Refining a nanobody against a Mesorhizobium cupin protein

Target, a cupin domain-containing protein from Mesorhizobium: MAEDVKNLTVESGTTLSYRNHPLCDVNDHVVRMSVMTEAFYWHLHPDSDEVFMGIEGRLAIDLEHTTVELGPNDLYCVKKGMAHRTRPLTERSVNLTLERAIMETIRIESPTPG

Starting nanobody: EVQLVESGGGLVQPGGSLRLSCAASGYTISTYSFGWYRQAPGKGREFVAAIMRTGYTNYADSVKGRFTISRDNSKNTVYLQMNSLRAEDTAVYYCAAKSRFDPFTLYWGQGTQVTVSS

The two are predicted to dock like this:
């Protein structure tokens, strides 16, 4: 049975400052959407990589020693165990992620002075 | 919220078998995927197996072919059948659960001890 077609513009409709919801299951992985108007906390996933794909606005992914910026059509894979956080560079940003459905999220202190 | 209670641990000889159970209670259990992790003395906690809400399973390489994860949705219970046990399987085994709708919270049980010794 085929799932319904998902329209990412429709799926990104929210008034929340942050929303993260699943779009579809892919075996033992899940595609999720994040809509952000403020920074998320520093964390890592010891047991899953996490692919980020930019959809709307611009997103910064802060890593320990560098920052990666994603606009629409940009893709970046944060490898397991890498400390990171996300923050919008525009008033709002929308991205997808692909990650394992069972994985740890470990909140950590900022590795870089703010 | 979900609460997880493991059982079925114990002492077993190498080559033996044990079956662990994880009883889950709480709201919307059907939206949860479940996993087993283990922690040996002096080591970090490591992934063992997972079963998705859709029924897909995944295993760490070290246990593939020996361990089988399953779930019984009518009993809200997840099982880990452990066969051909080895000394290196000695650990506290933890049941873990994550809702499809909360990507950041992994709920944990209290753990059950498995000891493989001759």
């Amino acid at each position: 049975m085929a799932e319904d077609v998902k329209n990412l513009t429709v799926e990104s409709g929210t008034t929340l400052s942050y929303r993260n919801h699943p779009l579809c299951d892919v075996n033992d992985h899940v595609v999720r959407m994040s809509v952000m108007t403020e920074a998320f906390y520093w964390h890592l996933h010891p047991d899953s990589d996490e692919v980020f794909m930019g959809i709307e606005g611009r997103l910064a992914i802060d890593l320990e020693h560098t920052t990666v910026e994603l606009g629409p059509n940009d893709l970046y894979c944060v490898k397991k165990g890498m400390a990171h956080r996300t923050r919008p560079l525009t008033e709002r940003s929308v991205n997808l992620t692909l990650e394992r459905a069972i994985m740890e999220t470990i909140r950590i202190e900022s590795p870089t002075p703010g | 919220e979900v609460q997880l209670v493991e059982s079925g641990g114990g002492l077993v000889q190498p080559g033996g078998s044990l079956r662990l159970s994880c009883a889950a209670s709480g709201y919307t259990i059907s939206t949860y995927s479940f996993g087993w992790y283990r922690q040996a003395p002096g080591k970090g906690r490591e992934f063992v197996a997972a079963i998705m809400r859709t029924g897909y399973t995944n295993y760490a390489d070290s246990v593939k072919g020996r361990f089988t994860i399953s779930r019984d949705n009518s009993k809200n219970t997840v099982y880990l059948q452990m066969n051909s046990l080895r000394a290196e399987d000695t650990a506290v085994y933890y049941c873990a659960a994550k809702s499809r709708f909360d990507p950041f919270t992994l709920y944990w049980g209290q753990g059950t001890q498995v000891t493989v010794s001759s």

Residues are numbered sequentially along each chain, without an antibody numbering scheme. The site combined target strands, including Pro22, Asp25 and Arg32, with loops carrying Asn27, Asp28, Phe40 and residues 101 to 105. The nanobody met it mainly through CDR2 and CDR3, with help from CDR1 and the framework. All structures and outcomes were computed, and none was measured in a laboratory. Each variant was made from and compared with the best design so far, called the parent.

1. Binder Ala50 to Trp in CDR2 was paired with Arg100 to Asn in CDR3. The alanine had packed on target Ile102, while the arginine lay on Pro22, formed a salt bridge with Asp25 and hydrogen-bonded through its backbone to Arg32. The variant ranked far lower and had no reliable pose. Crowding by tryptophan or loss of the arginine's reach could have been responsible.

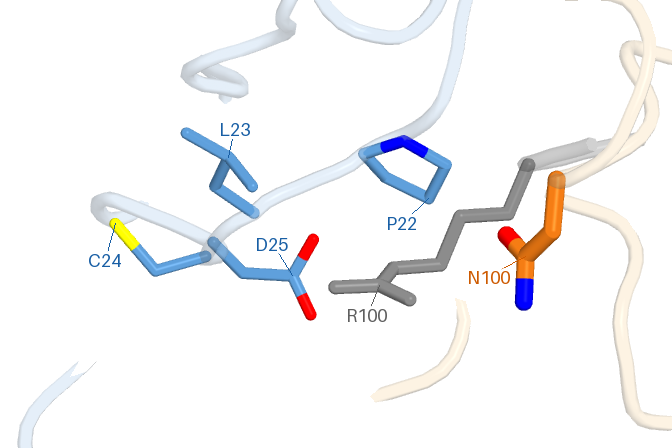
Arg100 to Asn, laid onto the parent's pose near target Pro22 and Asp25, with the old side chain gray, the new one orange and target residues blue. Throughout, dashed lines are the polar contacts of just the one model drawn; the text counts only contacts that most of the models share.

2. Binder Arg53 to Tyr replaced a CDR2 salt-bridge partner of target Asp25, and Leu106 to Ser replaced a CDR3 residue resting on Glu104. This variant scored far below the parent. No trustworthy complex emerged, leaving the lost charge and the lost nonpolar surface both as possible causes.

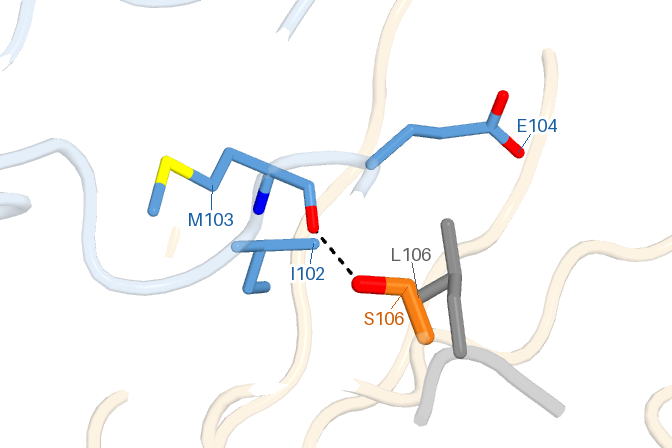
Leu106 to Ser beside target Ile102, Met103 and Glu104.

3. Binder Ser33 to Leu in CDR1 came with Asn58 to Lys in CDR2. The serine had sat against target Ile102, and the asparagine only grazed Asp28 and the target's own Arg100. The pair ranked much lower, with no dependable placement. Leucine may have been too large for the serine's space.

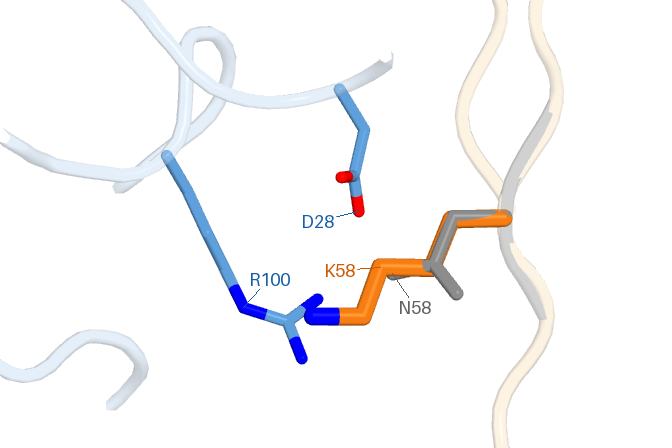
Asn58 to Lys, laid onto the parent's pose near target Asp28 and Arg100.

4. Binder Lys98 to Tyr and Phe104 to Leu both altered CDR3. The lysine had hydrogen-bonded to the backbone of target Met103, and the phenylalanine had packed on Tyr18 and Phe40. The variant fell far below the parent, and its pose was uncertain. A rigid ring might have been unable to replace lysine's flexible reach to the backbone.

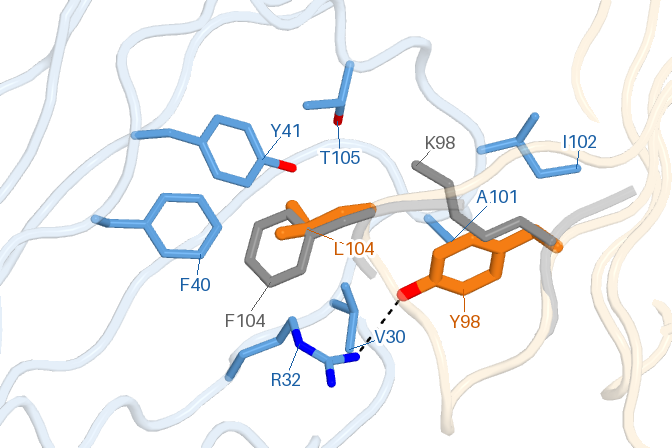
Phe104 to Leu and Lys98 to Tyr among target Phe40, Tyr41, Ile102 and Thr105.

5. Binder Ser33 to Val, next to target Ile102, was combined with Arg100 to Gly, at Pro22 and Asp25. The result ranked lower. Val33 touched target Ala101 as well as Ile102, but Gly100 kept only the backbone bond to Arg32. Losing the side chain over Pro22 and Asp25 probably outweighed any gain.

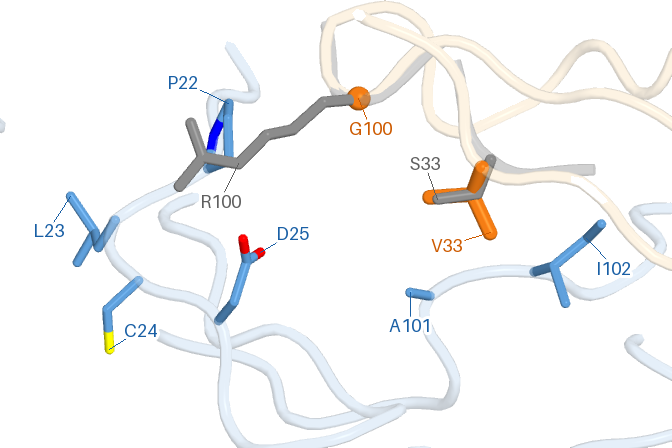
Arg100 to Gly and Ser33 to Val near target Pro22, Asp25, Ala101 and Ile102.

6. Binder Ser33 to Asn, against target Ile102, accompanied Asn58 to Val, at the fringe of Asp28. The variant scored above the starting design and became the parent. Asn33 retained the Ile102 contact, Val58 packed on Asp28, and binder Arg100 added packing on Asp25 as Thr54 lost it. A closer fit at Asp28 may have helped, but the replacements were not tested separately.

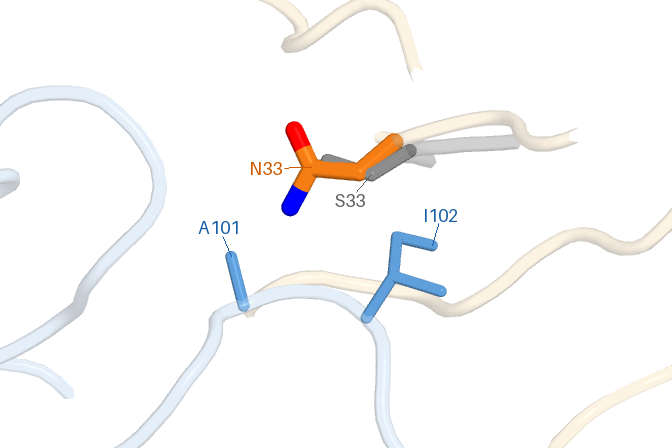
Ser33 to Asn beside target Ala101 and Ile102.

7. Binder Tyr56 to Arg replaced a CDR2 ring lying on target Asn27 and Asp28, while Pro103 to Arg replaced a CDR3 proline against Asn20 and Arg32. The variant ranked below its parent. Arg56 hydrogen-bonded to Asn27 but left Asp28. Arg103 formed a salt bridge with target Glu50, yet also approached the positive Arg32, and binder Lys98 lost its bond to Met103. Repulsion and a shifted loop may have outweighed the new bonds.

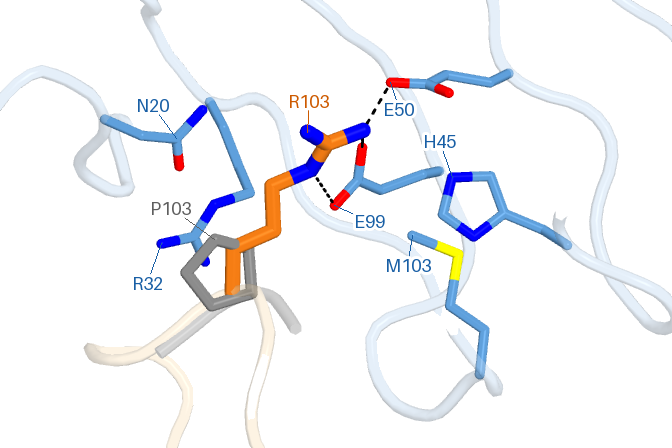
Pro103 to Arg among target Asn20, Arg32 and Glu50.

8. Binder Arg53 to Lys changed the salt-bridge partner of target Asp25, and Tyr56 to Trp enlarged the ring on Asn27 and Asp28. The ranking was essentially unchanged, and the parent was kept. Trp56 covered the same residues, whereas Lys53 only brushed Asp25. The salt bridge itself thus seemed dispensable here, perhaps because a positive charge remained nearby.

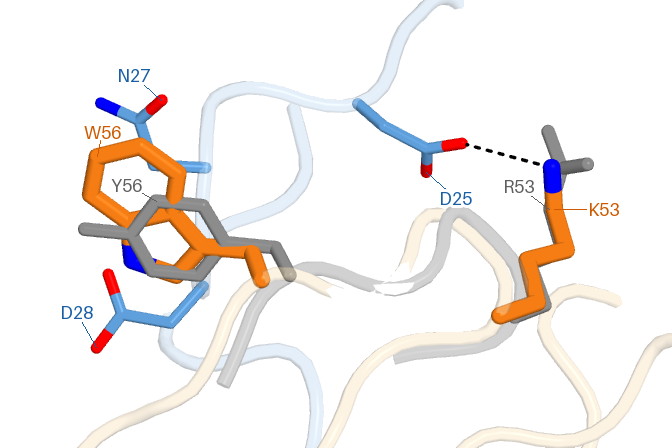
Tyr56 to Trp and Arg53 to Lys near target Asp25, Asn27 and Asp28.

9. Binder Ala50 to Val, now only just in reach of target Ile102, was joined by Pro103 to Tyr, at Asn20 and Arg32. This combination ranked lower. Val50 packed on Ile102, and Tyr103 added hydrogen bonds to target His45 and Glu50. However, the bonds from binder Lys98 to Met103 and from framework Tyr37 to Asp47 disappeared. The larger side chains may have won their contacts by displacing others.

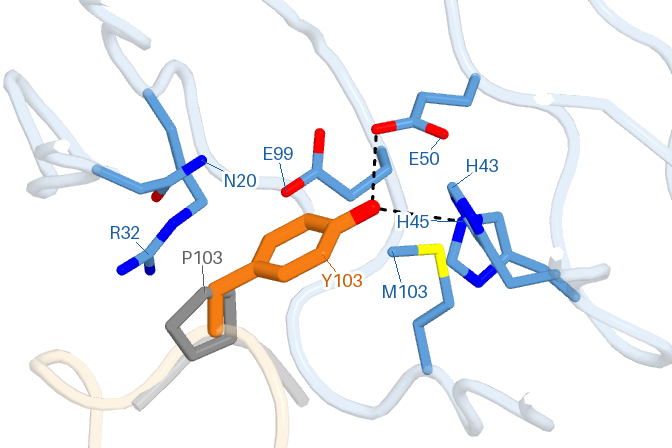
Pro103 to Tyr among target Asn20, Arg32, His45 and Glu50.

10. Binder Arg100 to Trp and Phe101 to Leu replaced neighbors that both lay on target Pro22, the arginine also pairing with Asp25. The variant scored about level with the parent and was not carried forward. Trp100 packed on both residues and hydrogen-bonded to Asp25, while Leu101 left Pro22 and made a backbone bond to Arg32. A ring with a hydrogen-bond donor could apparently stand in for the charge.

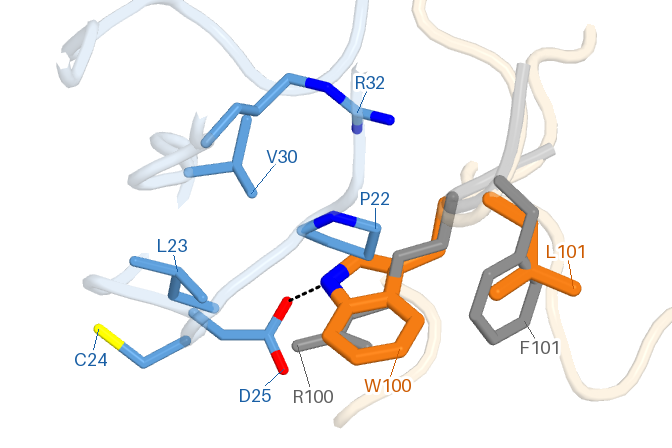
Arg100 to Trp and Phe101 to Leu near target Pro22, Asp25 and Arg32.

11. Binder Val58 to Lys was a single replacement at the contact with target Asp28. It ranked about the same, so valine stayed. Lys58 formed a salt bridge with Asp28 but came close to target Arg100, and attraction and repulsion may have cancelled. This tolerance also made Leu33 the likelier cause of the drop in variant 3.

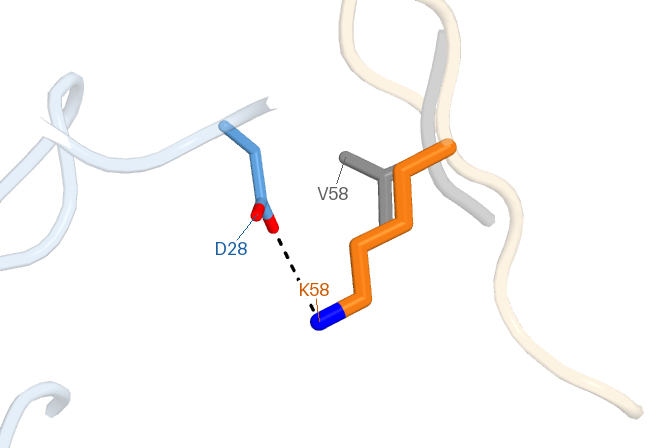
Val58 to Lys beside target Asp28.

12. Binder Tyr56 to Lys removed the ring on target Asn27 and Asp28, and Lys98 to Met removed the amino group bonded to the Met103 backbone. Together they scored below the parent. Lys56 touched only Asn27, and Met98 packed on Ile102 and Met103 without a hydrogen bond. Methionine has roughly lysine's length but no side-chain donor, which may explain part of the decline.

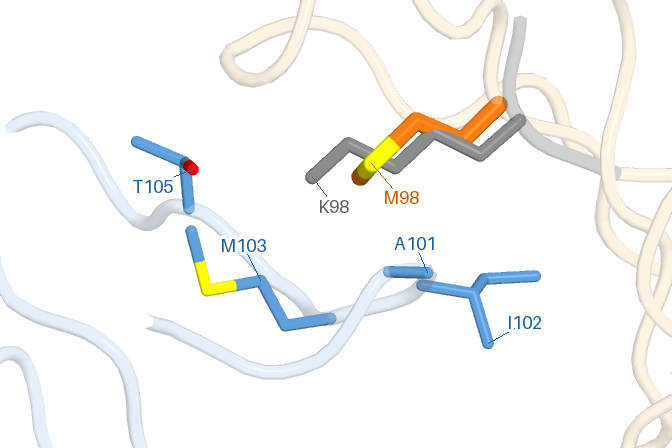
Lys98 to Met beside target Ile102 and Met103.

13. Binder Met52 to Ile, a CDR2 replacement at target Asp28, was paired with Lys98 to Tyr, at the Met103 backbone. The variant ranked far lower and could not be placed with confidence. Tyr98 was shared with variant 4 and so was the stronger suspect, although branched isoleucine might also have fitted poorly.

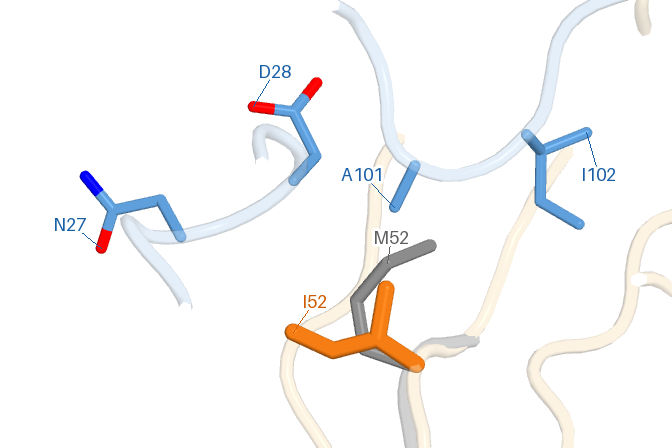
Met52 to Ile, laid onto the parent's pose near target Asp28 and Ile102.

14. Binder Arg100 to Asn, at target Pro22 and Asp25, came with Pro103 to His, at Asn20 and Arg32. The parent scored above this variant. Asn100 hydrogen-bonded to Asp25 but no longer packed on it. His103 kept the proline's contacts, yet binder Lys98 again lost its bond to Met103. That loss accompanied every replacement of Pro103, suggesting that proline held CDR3 in shape.

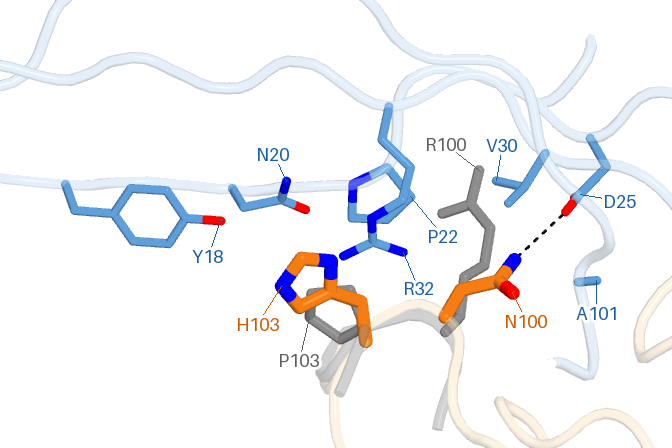
Arg100 to Asn and Pro103 to His near target Asn20, Pro22, Asp25 and Arg32.

15. Binder Arg53 to Asn removed the charge paired with target Asp25, and Leu106 to Pro changed a residue lying on Ile102 and Glu104. The variant ranked much lower. Asn53 scarcely reached Asp25, Pro106 kept only Glu104, and binder Tyr37 lost its contacts with Asp47 and Ile102. As in variant 2, both the charge and the leucine were gone, so their effects could not be separated.

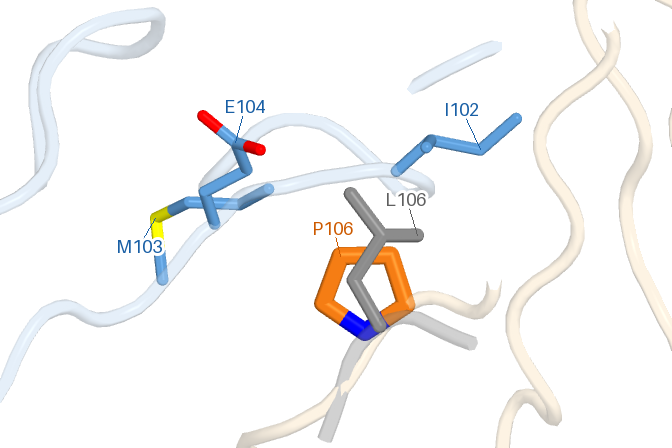
Leu106 to Pro beside target Ile102, Met103 and Glu104.

16. Binder Arg100 to Tyr, made alone, replaced the side chain lying on target Pro22 and salt-bridged to Asp25. It ranked higher and became the parent. Tyr100 packed on Pro22, Asp25 and Val30, hydrogen-bonded to the Cys24 backbone and kept its own backbone bond to Arg32. Binder Phe101 gained a backbone bond to Arg32 too, although Tyr37 lost contacts. A flat ring with a hydroxyl probably suited this partly nonpolar strand surface better than a charge did.

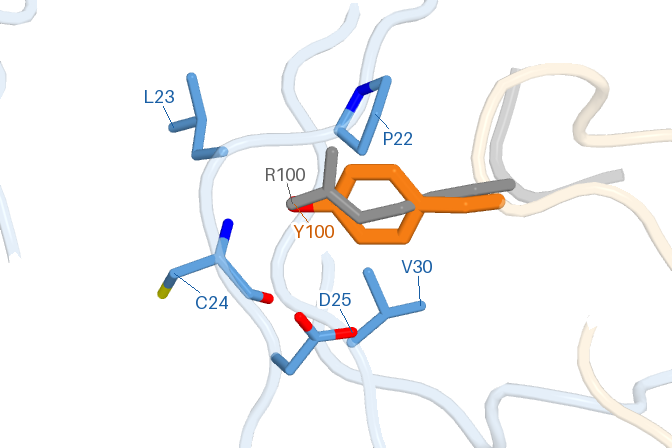
Arg100 to Tyr among target Pro22, Cys24, Asp25 and Val30.

17. Binder Gly55 to Leu changed a CDR2 position with no consistent target contact, and Phe104 to Ile replaced the ring on target Tyr18 and Phe40. The variant scored above the parent and was carried forward. Ile104 packed on Phe40 and Thr105, while Leu55 still made no lasting contact. The contacts did not clearly explain the gain, and neither replacement could be credited alone.

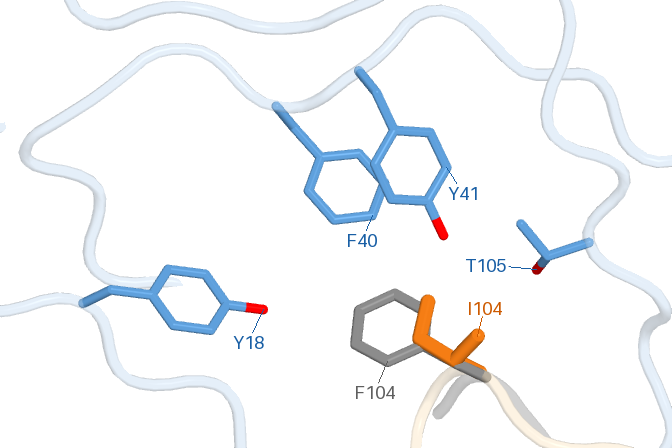
Phe104 to Ile among target Tyr18, Phe40 and Thr105.

Variant 17 was the best design overall, carrying Ser33 to Asn, Gly55 to Leu, Asn58 to Val, Arg100 to Tyr and Phe104 to Ile. It ranked far higher than the start, with a confidently predicted interface.

Final nanobody: EVQLVESGGGLVQPGGSLRLSCAASGYTISTYNFGWYRQAPGKGREFVAAIMRTLYTVYADSVKGRFTISRDNSKNTVYLQMNSLRAEDTAVYYCAAKSYFDPITLYWGQGTQVTVSS

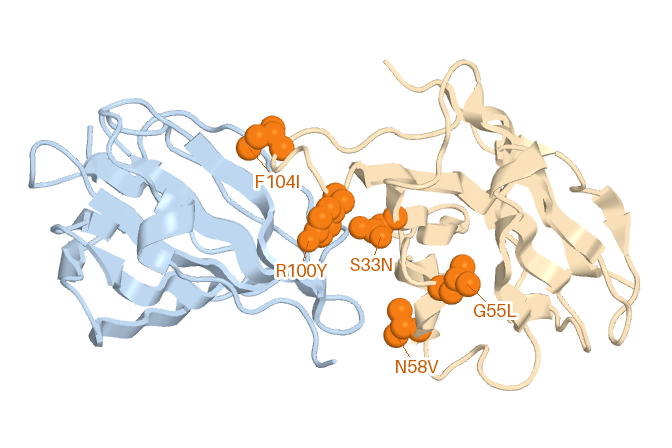
The final complex, with the target pale blue, the binder pale orange and side chains that differ from the start shown as orange spheres.

Against this target, the predictions favored a large side chain with a hydrogen-bond donor at binder position 100, best of all tyrosine, covering target Pro22, Asp25 and Val30 while the CDR3 backbone bonded to Arg32. They also favored Lys98 reaching the Met103 backbone, Pro103 against Asn20 and Arg32, and nonpolar residues at 104 and 106 against target Phe40 and Glu104. In CDR2, the preferred pattern was a positive residue at 53 near target Asp25, an aromatic ring at 56 over Asn27 and Asp28, and methionine at 52, with either valine or lysine tolerated at 58. Beside target Ile102, compact residues such as binder Asn33 and Ala50 fared best.

Most of these preferences were inferred from paired replacements. With that caution, the predictions argued against bulk at binder positions 33 and 50, short side chains at 100, and replacing Lys98 or Pro103. New salt bridges brought no predicted gain when they placed a positive charge near target Arg32 or Arg100.